The target was a type II toxin-antitoxin system RelE/ParE family toxin from unclassified Candidatus Omnitrophota.

Target sequence: MARHLVSTEKFRRAYRRLSASNQQLVEKALEQLGGYLKTGLAPVGLGITKLAPGVFEVRAGLDVRIVYVEEGPRCFLALLGDHDEVRRFLKRQ

Starting nanobody, numbered sequentially along the chain: QVQLQESGGGSVQPGGSLTLSCAASGYTRDIWGYGWFRQAPGKENEGVAAIIVVLEKPTYADSVKGRFTISRDNAKDTVYLRMNSLKPEDTAIYYCASRVTYLSGSEGYDYWGQGTQVTVSS

A model of the two together, with the target as the first chain:
Amino acid sequence: MARHLVSTEKFRRAYRRLSASNQQLVEKALEQLGGYLKTGLAPVGLGITKLAPGVFEVRAGLDVRIVYVEEGPRCFLALLGDHDEVRRFLKRQ
Amino acid sequence: QVQLQESGGGSVQPGGSLTLSCAASGYTRDIWGYGWFRQAPGKENEGVAAIIVVLEKPTYADSVKGRFTISRDNAKDTVYLRMNSLKPEDTAIYYCASRVTYLSGSEGYDYWGQGTQVTVSS
């Protein structure tokens, strides 16, 4: 039942383009998400929103969102972006 | 659960280079990051370099920036520490460690290797 994060090059490229402060917010959110995926228990303050079947969002900061896609135990980091980028991602699905 | 084995230690002259390897085995898919630590005689253990696996992000202690490089071979579950421009003060036992993701409030490293000696003699 334990799930785990699976990275993507697209996600890592978007991460590298962030400011240092936004990178730290993403790092914190990802570590918390990894813990949740392993245990099923979310820490206080980790907001996970279901966007569609198997598609979820975590808000790392005001304009910084992480989208992951669940496929069995694998949770692929599909997008790192702002509100508009998430909406466009969902339309392409 | 995770076993770590360091290799590549040895003796070099100041200005020389060494590359340390850390082979990870067991259940490695929950690993958040790897770190290299060192301990010189009579001193406390100190962090040298770390890498966050999912982001492929390295960090370094100020004392080694520009001289040391951490990298990882995903296919082999192996982490490296390339050490250039070595100084006598880099002499220490070097340890590889791994950190798994935890529920809220987790910190520290969970699994440790046995260490490998690096000696830089003037």
């Amino acid at each position: 039942m334990a799930r785990h994060l699976v990275s993507t090059e697209k996600f890592r490229r978007a991460y590298r383009r962030l400011s240092a402060s936004n990178q730290q917010l993403v790092e914190k959110a990802l570590e918390q998400l990894g813990g949740y995926l392993k245990t099923g228990l979310a820490p206080v303050g980790l907001g996970i929103t279901k966007l569609a079947p198997g598609v979820f969002e975590v808000r790392a900061g005001l304009d910084v969102r992480i989208v992951y896609v669940e496929e069995g135990p694998r949770c692929f980091l599909a997008l790192l972006g702002d509100h508009d980028e998430v909406r466009r991602f969902l339309k392409r699905q | 659960q995770v076993q770590l084995q360091e290799s590549g230690g040895g003796s070099v002259q100041p200005g020389g280079s060494l590359t340390l390897s850390c082979a990870a085995s067991g259940y490695t898919r929950d690993i958040w990051g790897y770190g290299w630590f060192r301990q010189a005689p009579g001193k406390e253990n100190e962090g040298v370099a770390a890498i966050i696996v999912v982001l492929e992000k390295p960090t370094y202690a100020d004392s080694v920036k520009g001289r040391f490089t951490i990298s990882r071979d995903n296919a082999k579950d192996t982490v490296y520490l390339r050490m250039n421009s070595l100084k006598p003060e880099d002499t220490a036992i070097y340890y590889c460690a791994s950190r798994v993701t935890y529920l809220s409030g987790s910190e520290g490293y969970d699994y440790w290797g046995q260490g490998t000696q690096v000696t830089v003699s003037s």

All structures and binding effects described here were computed, and none was measured.

## Design 1: positions 54 and 101

The binder received methionine in place of Val54 in CDR2 and glutamate in place of Thr101 in CDR3. Val54 had touched target Ser7 and made a backbone hydrogen bond to it, while Thr101 had rested on target Gly34.

The pair was predicted to hurt binding and was dropped. Met54 kept the hydrogen bond and reached target Leu5, Leu30 and Leu77, but Glu101 only grazed Gly34 and Gly35. A carboxylate may have been unwelcome near target Glu31, though either mutation could have been responsible.

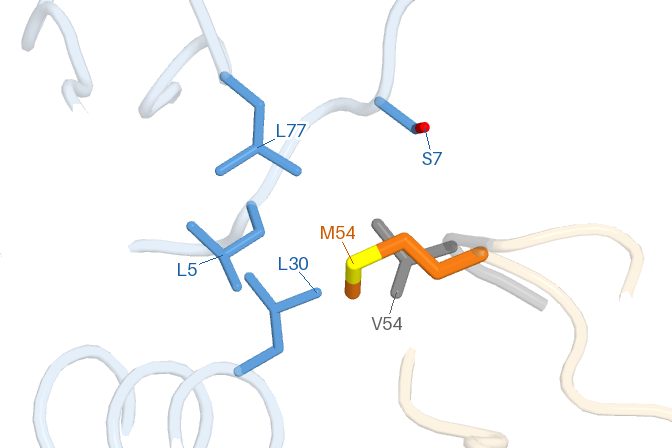
Methionine in place of Val54 near target Leu5, Ser7, Leu30 and Leu77, with the old side chain gray, the new one orange and target residues blue. In every panel, a dashed line is a polar contact in that particular model; the text follows the consensus of the predictions, so the two can differ.

## Design 2: position 102

Serine went in place of Tyr102, a CDR3 residue that had only brushed target Gly35.

After this mutation, the binder was expected to bind tighter, and it became the parent. Ser102 made only glancing contacts, but binder Thr101 gained a backbone hydrogen bond to target Lys38, and binder Leu103 settled against target Gly35 and Tyr36. Removing a bulky, little-used ring probably let the loop sit better.

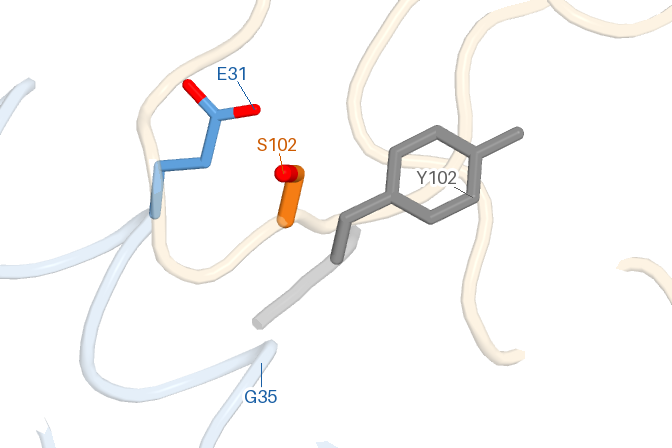
Serine in place of Tyr102, with target Glu31 and Gly35.

## Design 3: positions 29 and 101

Tyrosine went in place of both Arg29 in CDR1 and Thr101. The arginine had lain against target His4, and the threonine had contacted target Gly34 and Lys38.

Predicted binding got better, and both mutations were carried forward. Tyr29 still met His4. Tyr101 gave up the hydrogen bond to Lys38 but spread over target Leu5, Leu30, Glu31 and Gly34. Leucines beside a glycine offer a ring both nonpolar surface and room, which could explain the gain, although neither mutation was tested alone.

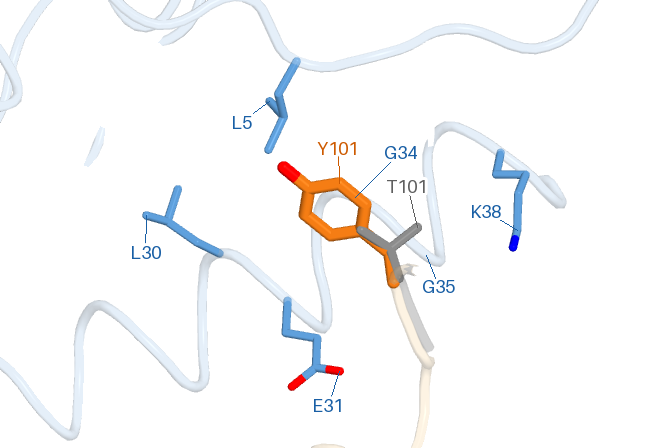
Tyrosine in place of Thr101, with target Leu5, Leu30, Glu31, Gly34 and Lys38.

## Design 4: positions 29 and 54

This design put lysine in place of Tyr29, which had touched target His4, and threonine in place of Val54, which had touched target Ser7.

The change sharply decreased computed affinity, and the parent stood. Lys29 stayed on His4, and Thr54 kept the backbone bond to Ser7 while leaning on target Leu5. Binder Lys57 lost its hydrogen bond to target Tyr15, and binder Tyr101 left target Leu30. Threonine resembles valine in shape, so its hydroxyl may have been costly beside the leucines.

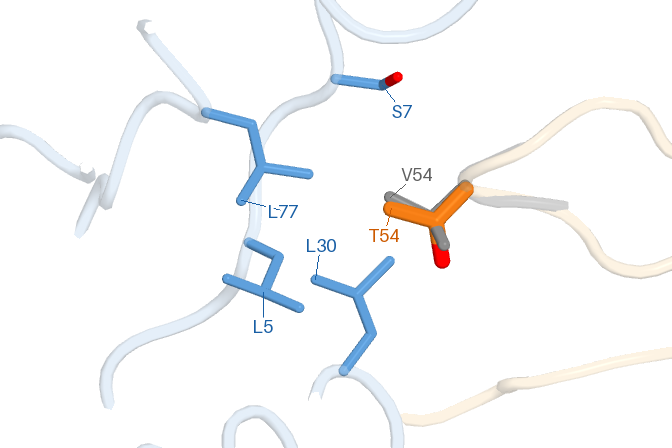
Threonine in place of Val54, with target Leu5, Ser7, Leu30 and Leu77.

## Design 5: positions 52 and 105

Asparagine went in place of Ile52 in CDR2, and histidine in place of Gly105 in CDR3. Ile52 had pressed against target Glu27, while Gly105 had skimmed target Glu31.

Once both were in the sequence, predicted affinity was far lower, and they were discarded. His105 touched target Lys28 and hydrogen-bonded to Glu31, but Asn52 had no lasting contact. Binder Val54, Lys57 and Tyr101 also lost contacts. The isoleucine may have braced CDR2, or the histidine may have crowded the interface.

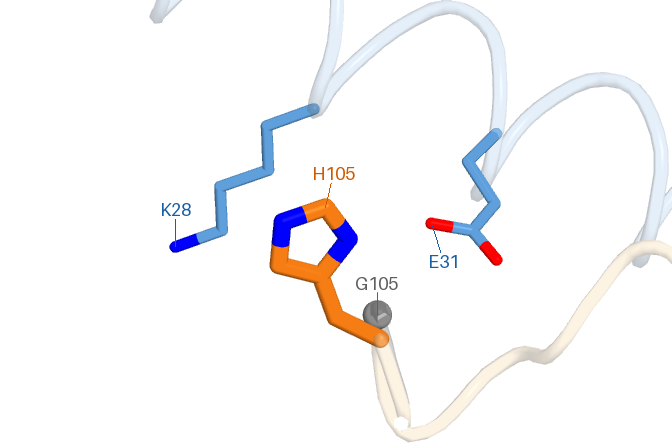
Histidine in place of Gly105, with target Lys28 and Glu31.

## Design 6: positions 27 and 106

The binder took alanine in place of Tyr27 in CDR1 and glutamate in place of Ser106 in CDR3. These had lightly touched target His4 and Glu31, respectively.

Versus the parent, this design was predicted to bind about equally well and was not adopted. Neither new residue held a contact, suggesting that both positions were peripheral. Binder Tyr101 again left target Leu30, so that loss alone need not be costly.

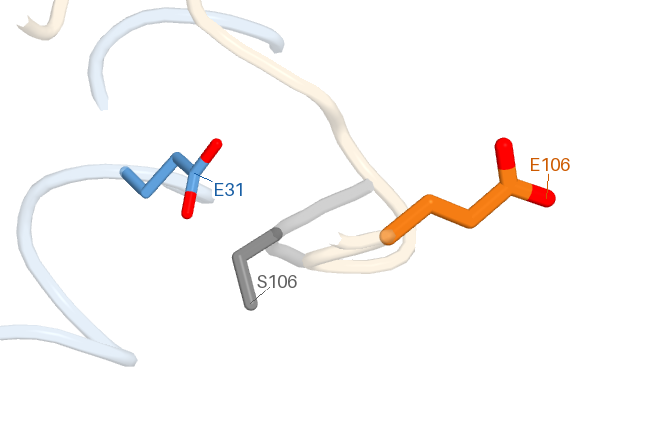
Glutamate in place of Ser106, with target Glu31.

## Design 7: position 101

Phenylalanine went in place of Tyr101, which had covered target Leu5, Leu30, Glu31 and Gly34.

The mutation seemed to hurt binding in the prediction, so tyrosine stayed. Phe101 touched the same residues, while binder Leu103 slipped off target Pro43. The hydroxyl apparently mattered, perhaps in positioning the loop, but the contacts did not show how.

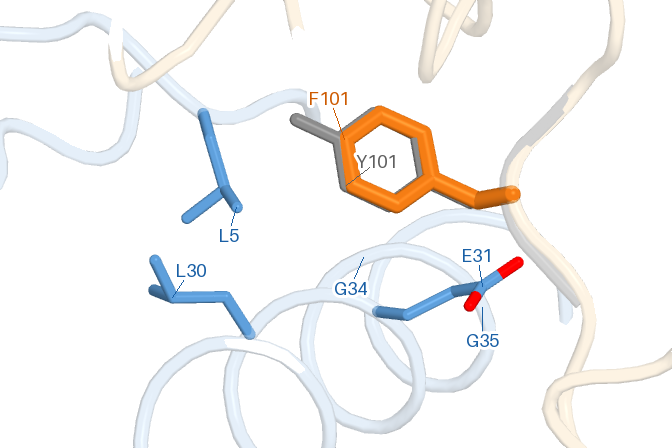
Phenylalanine in place of Tyr101, with target Leu5, Leu30, Glu31 and Gly34.

## Design 8: positions 33 and 103

Lysine went in place of Gly33 in CDR1, and valine in place of Leu103. Gly33 had made no sustained contact, whereas Leu103 had reached target Gly35, Tyr36, Leu41 and Pro43.

With these mutations, tighter binding was predicted, and this design became the parent. Lys33 remained off the target, and Val103 kept only Gly35 and Pro43. The contacts did not explain the gain. Either residue might have steadied its loop, as both allow the backbone less freedom than those they replaced.

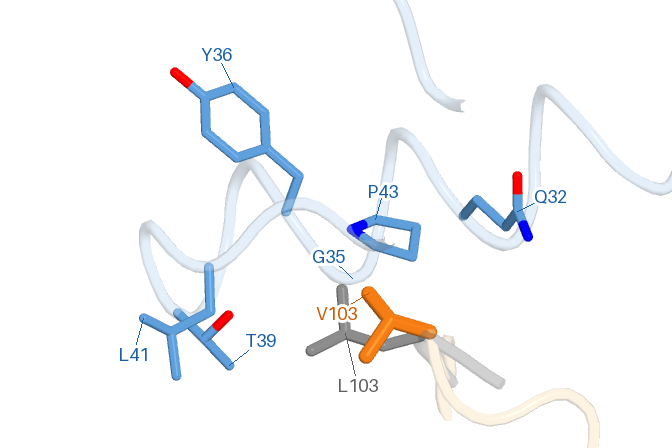
Valine in place of Leu103, with target Gly35, Tyr36, Leu41 and Pro43.

## Design 9: position 32

This design had lysine in place of Trp32, a CDR1 residue that had lain across target Glu27, Leu30 and Glu31 and hydrogen-bonded to Glu31.

Modelled binding got worse, and tryptophan was retained. Lys32 touched only Glu31, forming a salt bridge, and binder Val54 reached target Leu77. A flexible, charged chain probably made a poor substitute for a rigid ring against this helix.

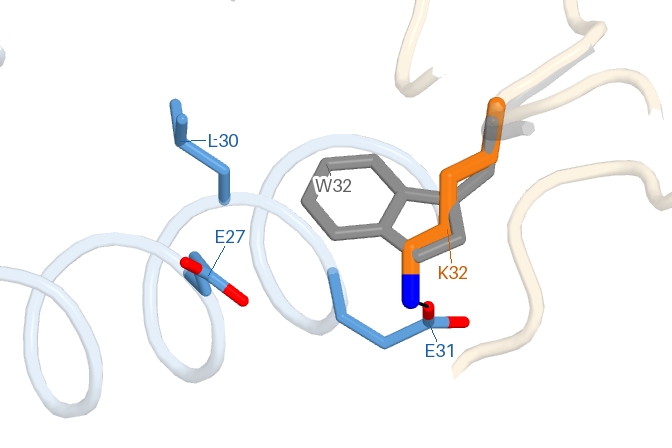
Lysine in place of Trp32, with target Glu27, Leu30 and Glu31.

## Design 10: positions 29 and 103

Serine went in place of both Tyr29, which had met target His4, and Val103, which had met target Gly35 and Pro43.

The change left computed affinity about the same, and the parent stood. Ser29 still touched His4, Ser103 kept only Pro43, and binder Tyr101 left target Leu30. Neither mutated position seemed to need a large or nonpolar side chain.

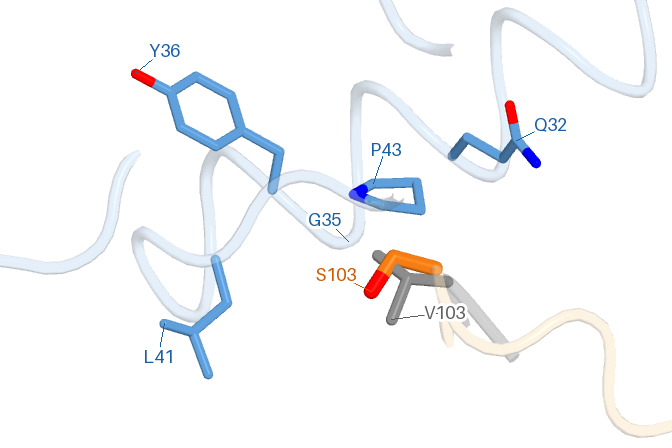
Serine in place of Val103, with target Gly35 and Pro43.

## Design 11: positions 56 and 99

Glutamine went in place of Glu56 in CDR2, and phenylalanine in place of Arg99 in CDR3. Glu56 had formed a salt bridge with target Arg12, despite nearby target Glu9, and Arg99 had formed one with target Glu31.

With both in the sequence, expected affinity was lower, and neither was kept. Gln56 still lay against Arg12, while Phe99 hardly reached Glu31. Binder Ser102 also lost a backbone hydrogen bond to Glu31. Removing the salt bridges was the likely cost, though their shares could not be separated.

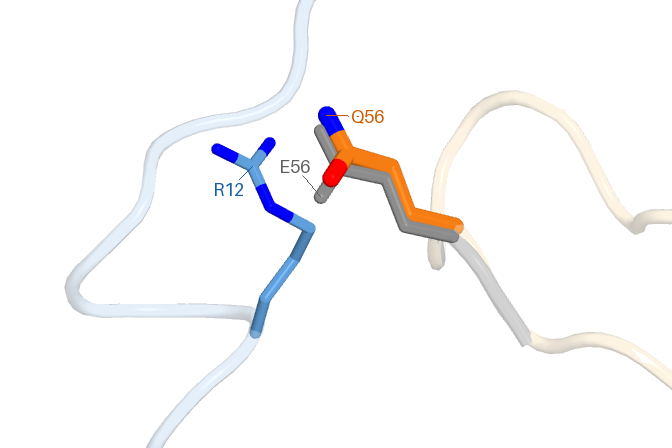
Glutamine in place of Glu56, with target Arg12.

## Design 12: positions 55 and 56

The binder received phenylalanine in place of Leu55 and leucine in place of Glu56. Leu55 had nestled among target Phe11, Tyr15 and Leu30, while Glu56 had paired with target Arg12.

Against the parent, the design was predicted to bind far worse and was set aside. Phe55 added target Val26 and Glu27 to its contacts, and Leu56 touched Arg12 without a salt bridge. Binder Val54 and Tyr101 lost contacts, so the larger ring may have displaced its neighbours, compounding the lost charge pair.

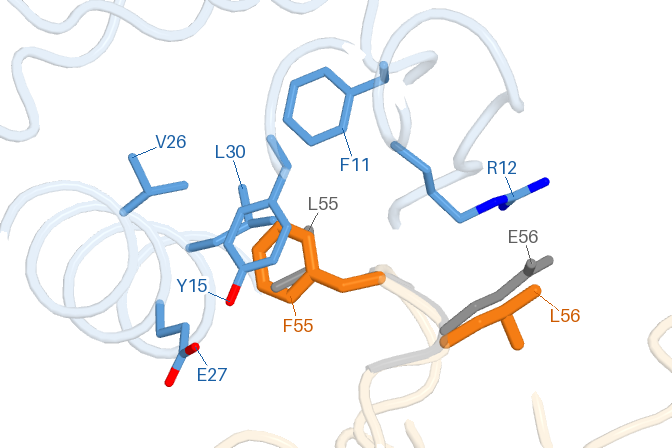
Phenylalanine in place of Leu55 and leucine in place of Glu56, with target Phe11, Arg12, Tyr15, Val26, Glu27 and Leu30.

## Design 13: positions 56 and 101

Glycine went in place of Glu56, the partner of target Arg12, and lysine in place of Tyr101, which had spanned target Leu5, Leu30, Glu31 and Gly34.

The pair was computed to hurt binding severely and was dropped. Gly56 scarcely met Arg12, and Lys101 retained only Gly34. Giving up both a salt bridge and the ring's cover over the leucines probably accounted for the loss.

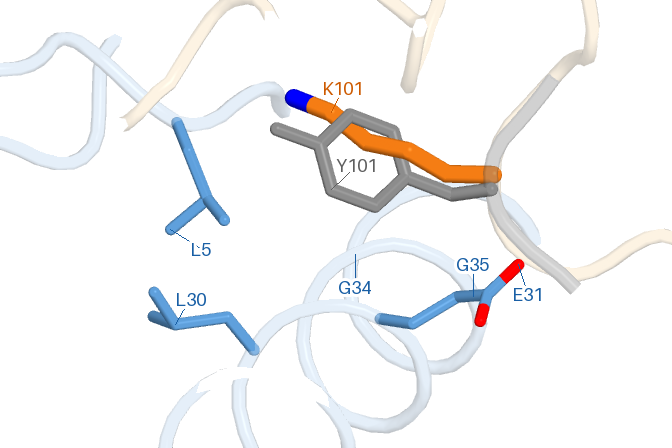
Lysine in place of Tyr101, with target Leu5, Leu30, Glu31 and Gly34.

## Design 14: position 55

Proline went in place of Leu55, which had sat against target Phe11, Tyr15 and Leu30.

After this mutation, the binder was expected to bind much more loosely, so leucine stayed. Pro55 no longer reached Phe11. Hydrogen bonds from binder Val54 to target Ser7 and binder Lys57 to target Tyr15 disappeared, and binder Glu56 stopped resting against target Arg12. Proline's constrained backbone likely distorted this whole stretch of CDR2.

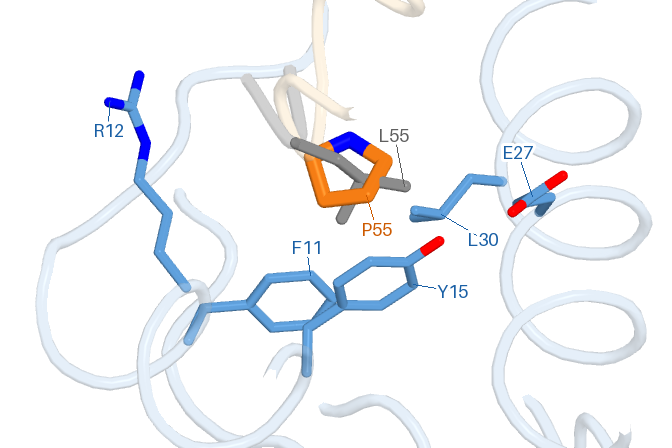
Proline in place of Leu55, with target Phe11, Arg12, Tyr15 and Leu30.

## Design 15: positions 32 and 107

This design put phenylalanine in place of Trp32 and glycine in place of Glu107 in CDR3. Trp32 had contacted target Glu27, Leu30 and Glu31, while Glu107 had stayed clear of the target.

Predicted binding stayed roughly where it was, as did the parent. Phe32 touched only Glu31, and Gly107 made no lasting contact. Binder Ser102 lost its hydrogen bond, but new ones linked binder Tyr27 to target Ala2 and binder Val103 to target Gln32. Since Lys32 had also touched only Glu31, aromatic character may have mattered more than reach, unless Gly107 offset a loss.

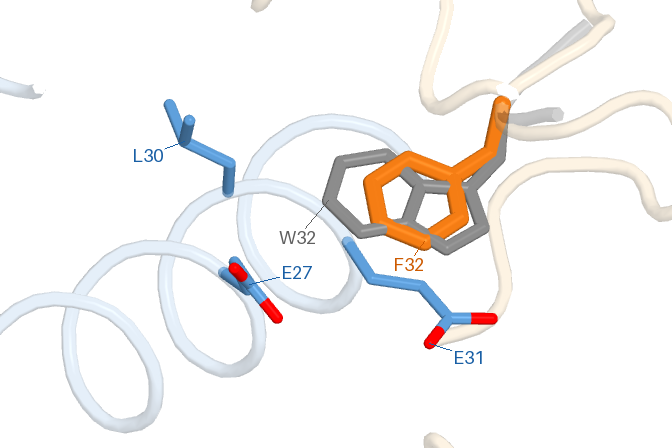
Phenylalanine in place of Trp32, with target Glu27, Leu30 and Glu31.

## Design 16: position 103

Alanine went in place of Val103, which had rested on target Gly35 and Pro43.

The mutation did not appreciably alter modelled affinity, and valine was kept. Ala103 touched the same residues, suggesting that a methyl group sufficed here.

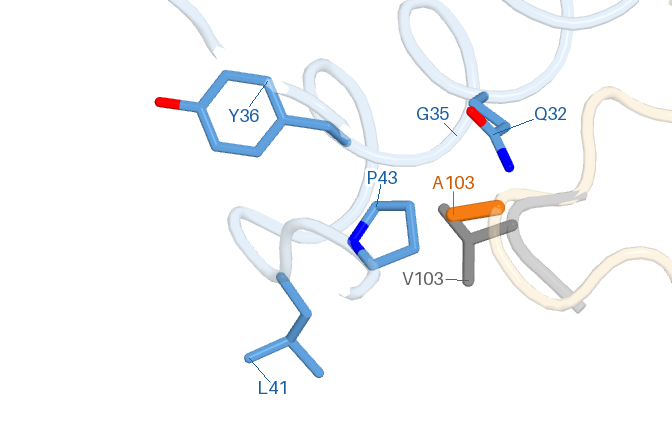
Alanine in place of Val103, with target Gly35 and Pro43.

## Design 17: position 101

Tryptophan went in place of Tyr101, the ring over target Leu5, Leu30, Glu31 and Gly34.

Once it was in the sequence, predicted affinity was lower, and the parent stood. Trp101 met the same residues, but binder Ser102 lost its backbone bond to Glu31. As phenylalanine had also fallen short, the site seemed to favor tyrosine's particular shape and hydroxyl.

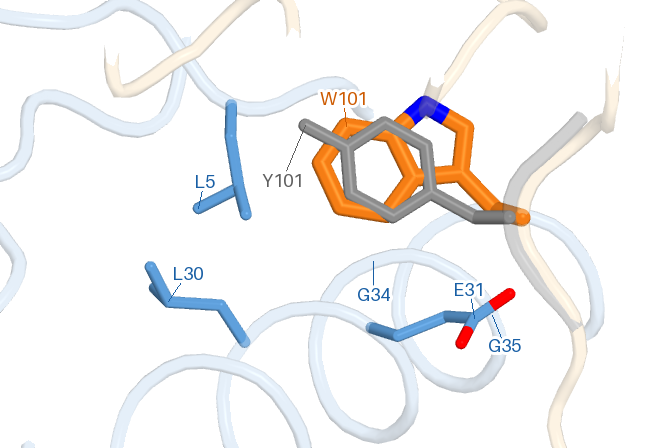
Tryptophan in place of Tyr101, with target Leu5, Leu30, Glu31 and Gly34.

## Design 18: positions 29 and 101

Lysine went in place of Tyr29, beside target His4, together with tryptophan in place of Tyr101, over target Leu5, Leu30, Glu31 and Gly34.

Versus the parent, this design was predicted to bind worse and was not kept. Both residues retained those contacts, and binder Ser102 again lost its bond to Glu31. The resemblance to Design 17 suggested that Lys29 added little harm, pointing to Thr54 as the likelier problem in Design 4.

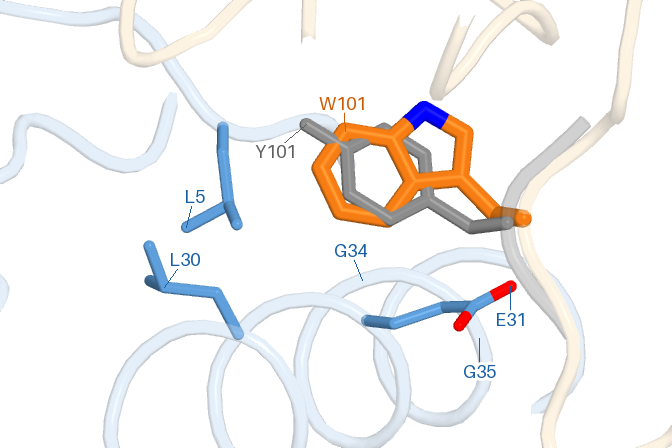
Tryptophan in place of Tyr101 in the design with Lys29, shown with target Leu5, Leu30, Glu31 and Gly34.

## What the predictions favored

Design 8 was the best overall, with a confidently modelled interface and far better predicted binding than the start. It carried Tyr29, Lys33, Tyr101, Ser102 and Val103.

Final sequence: QVQLQESGGGSVQPGGSLTLSCAASGYTYDIWKYGWFRQAPGKENEGVAAIIVVLEKPTYADSVKGRFTISRDNAKDTVYLRMNSLKPEDTAIYYCASRVYSVSGSEGYDYWGQGTQVTVSS

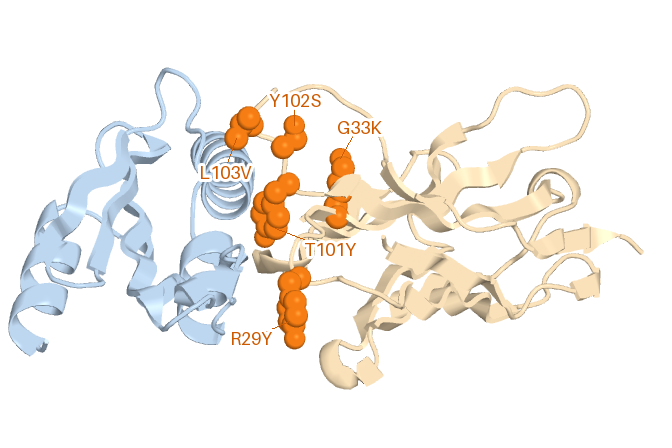
The final complex, with the target pale blue, the binder pale orange and side chains that differ from the start as orange spheres.

The predictions favored a nonpolar core around target Leu30: binder Leu55 against target Phe11 and Tyr15, binder Tyr101 over target Leu5 and Gly34, and an aromatic residue at binder position 32. The best design also kept binder Ile52 against target Glu27 and binder Val54 bonded through its backbone to target Ser7. Around these lay complementary charges, with binder Asp30, Glu56, Lys57 and Arg99 facing target Lys38, Arg12, Glu27 and Glu31, respectively, though none was mutated alone.

Elsewhere in the binder, small serine was preferred to tyrosine at 102, while positions 29 and 103 appeared tolerant. The predictions argued against proline at 55, lysine at 32, and phenylalanine or tryptophan at 101. Less certainly, because the mutations came in pairs, they disfavored polar residues at 52 and 54, extra bulk at 54, 55 and 105, a charge at 101, and giving up the charges at 56 and 99.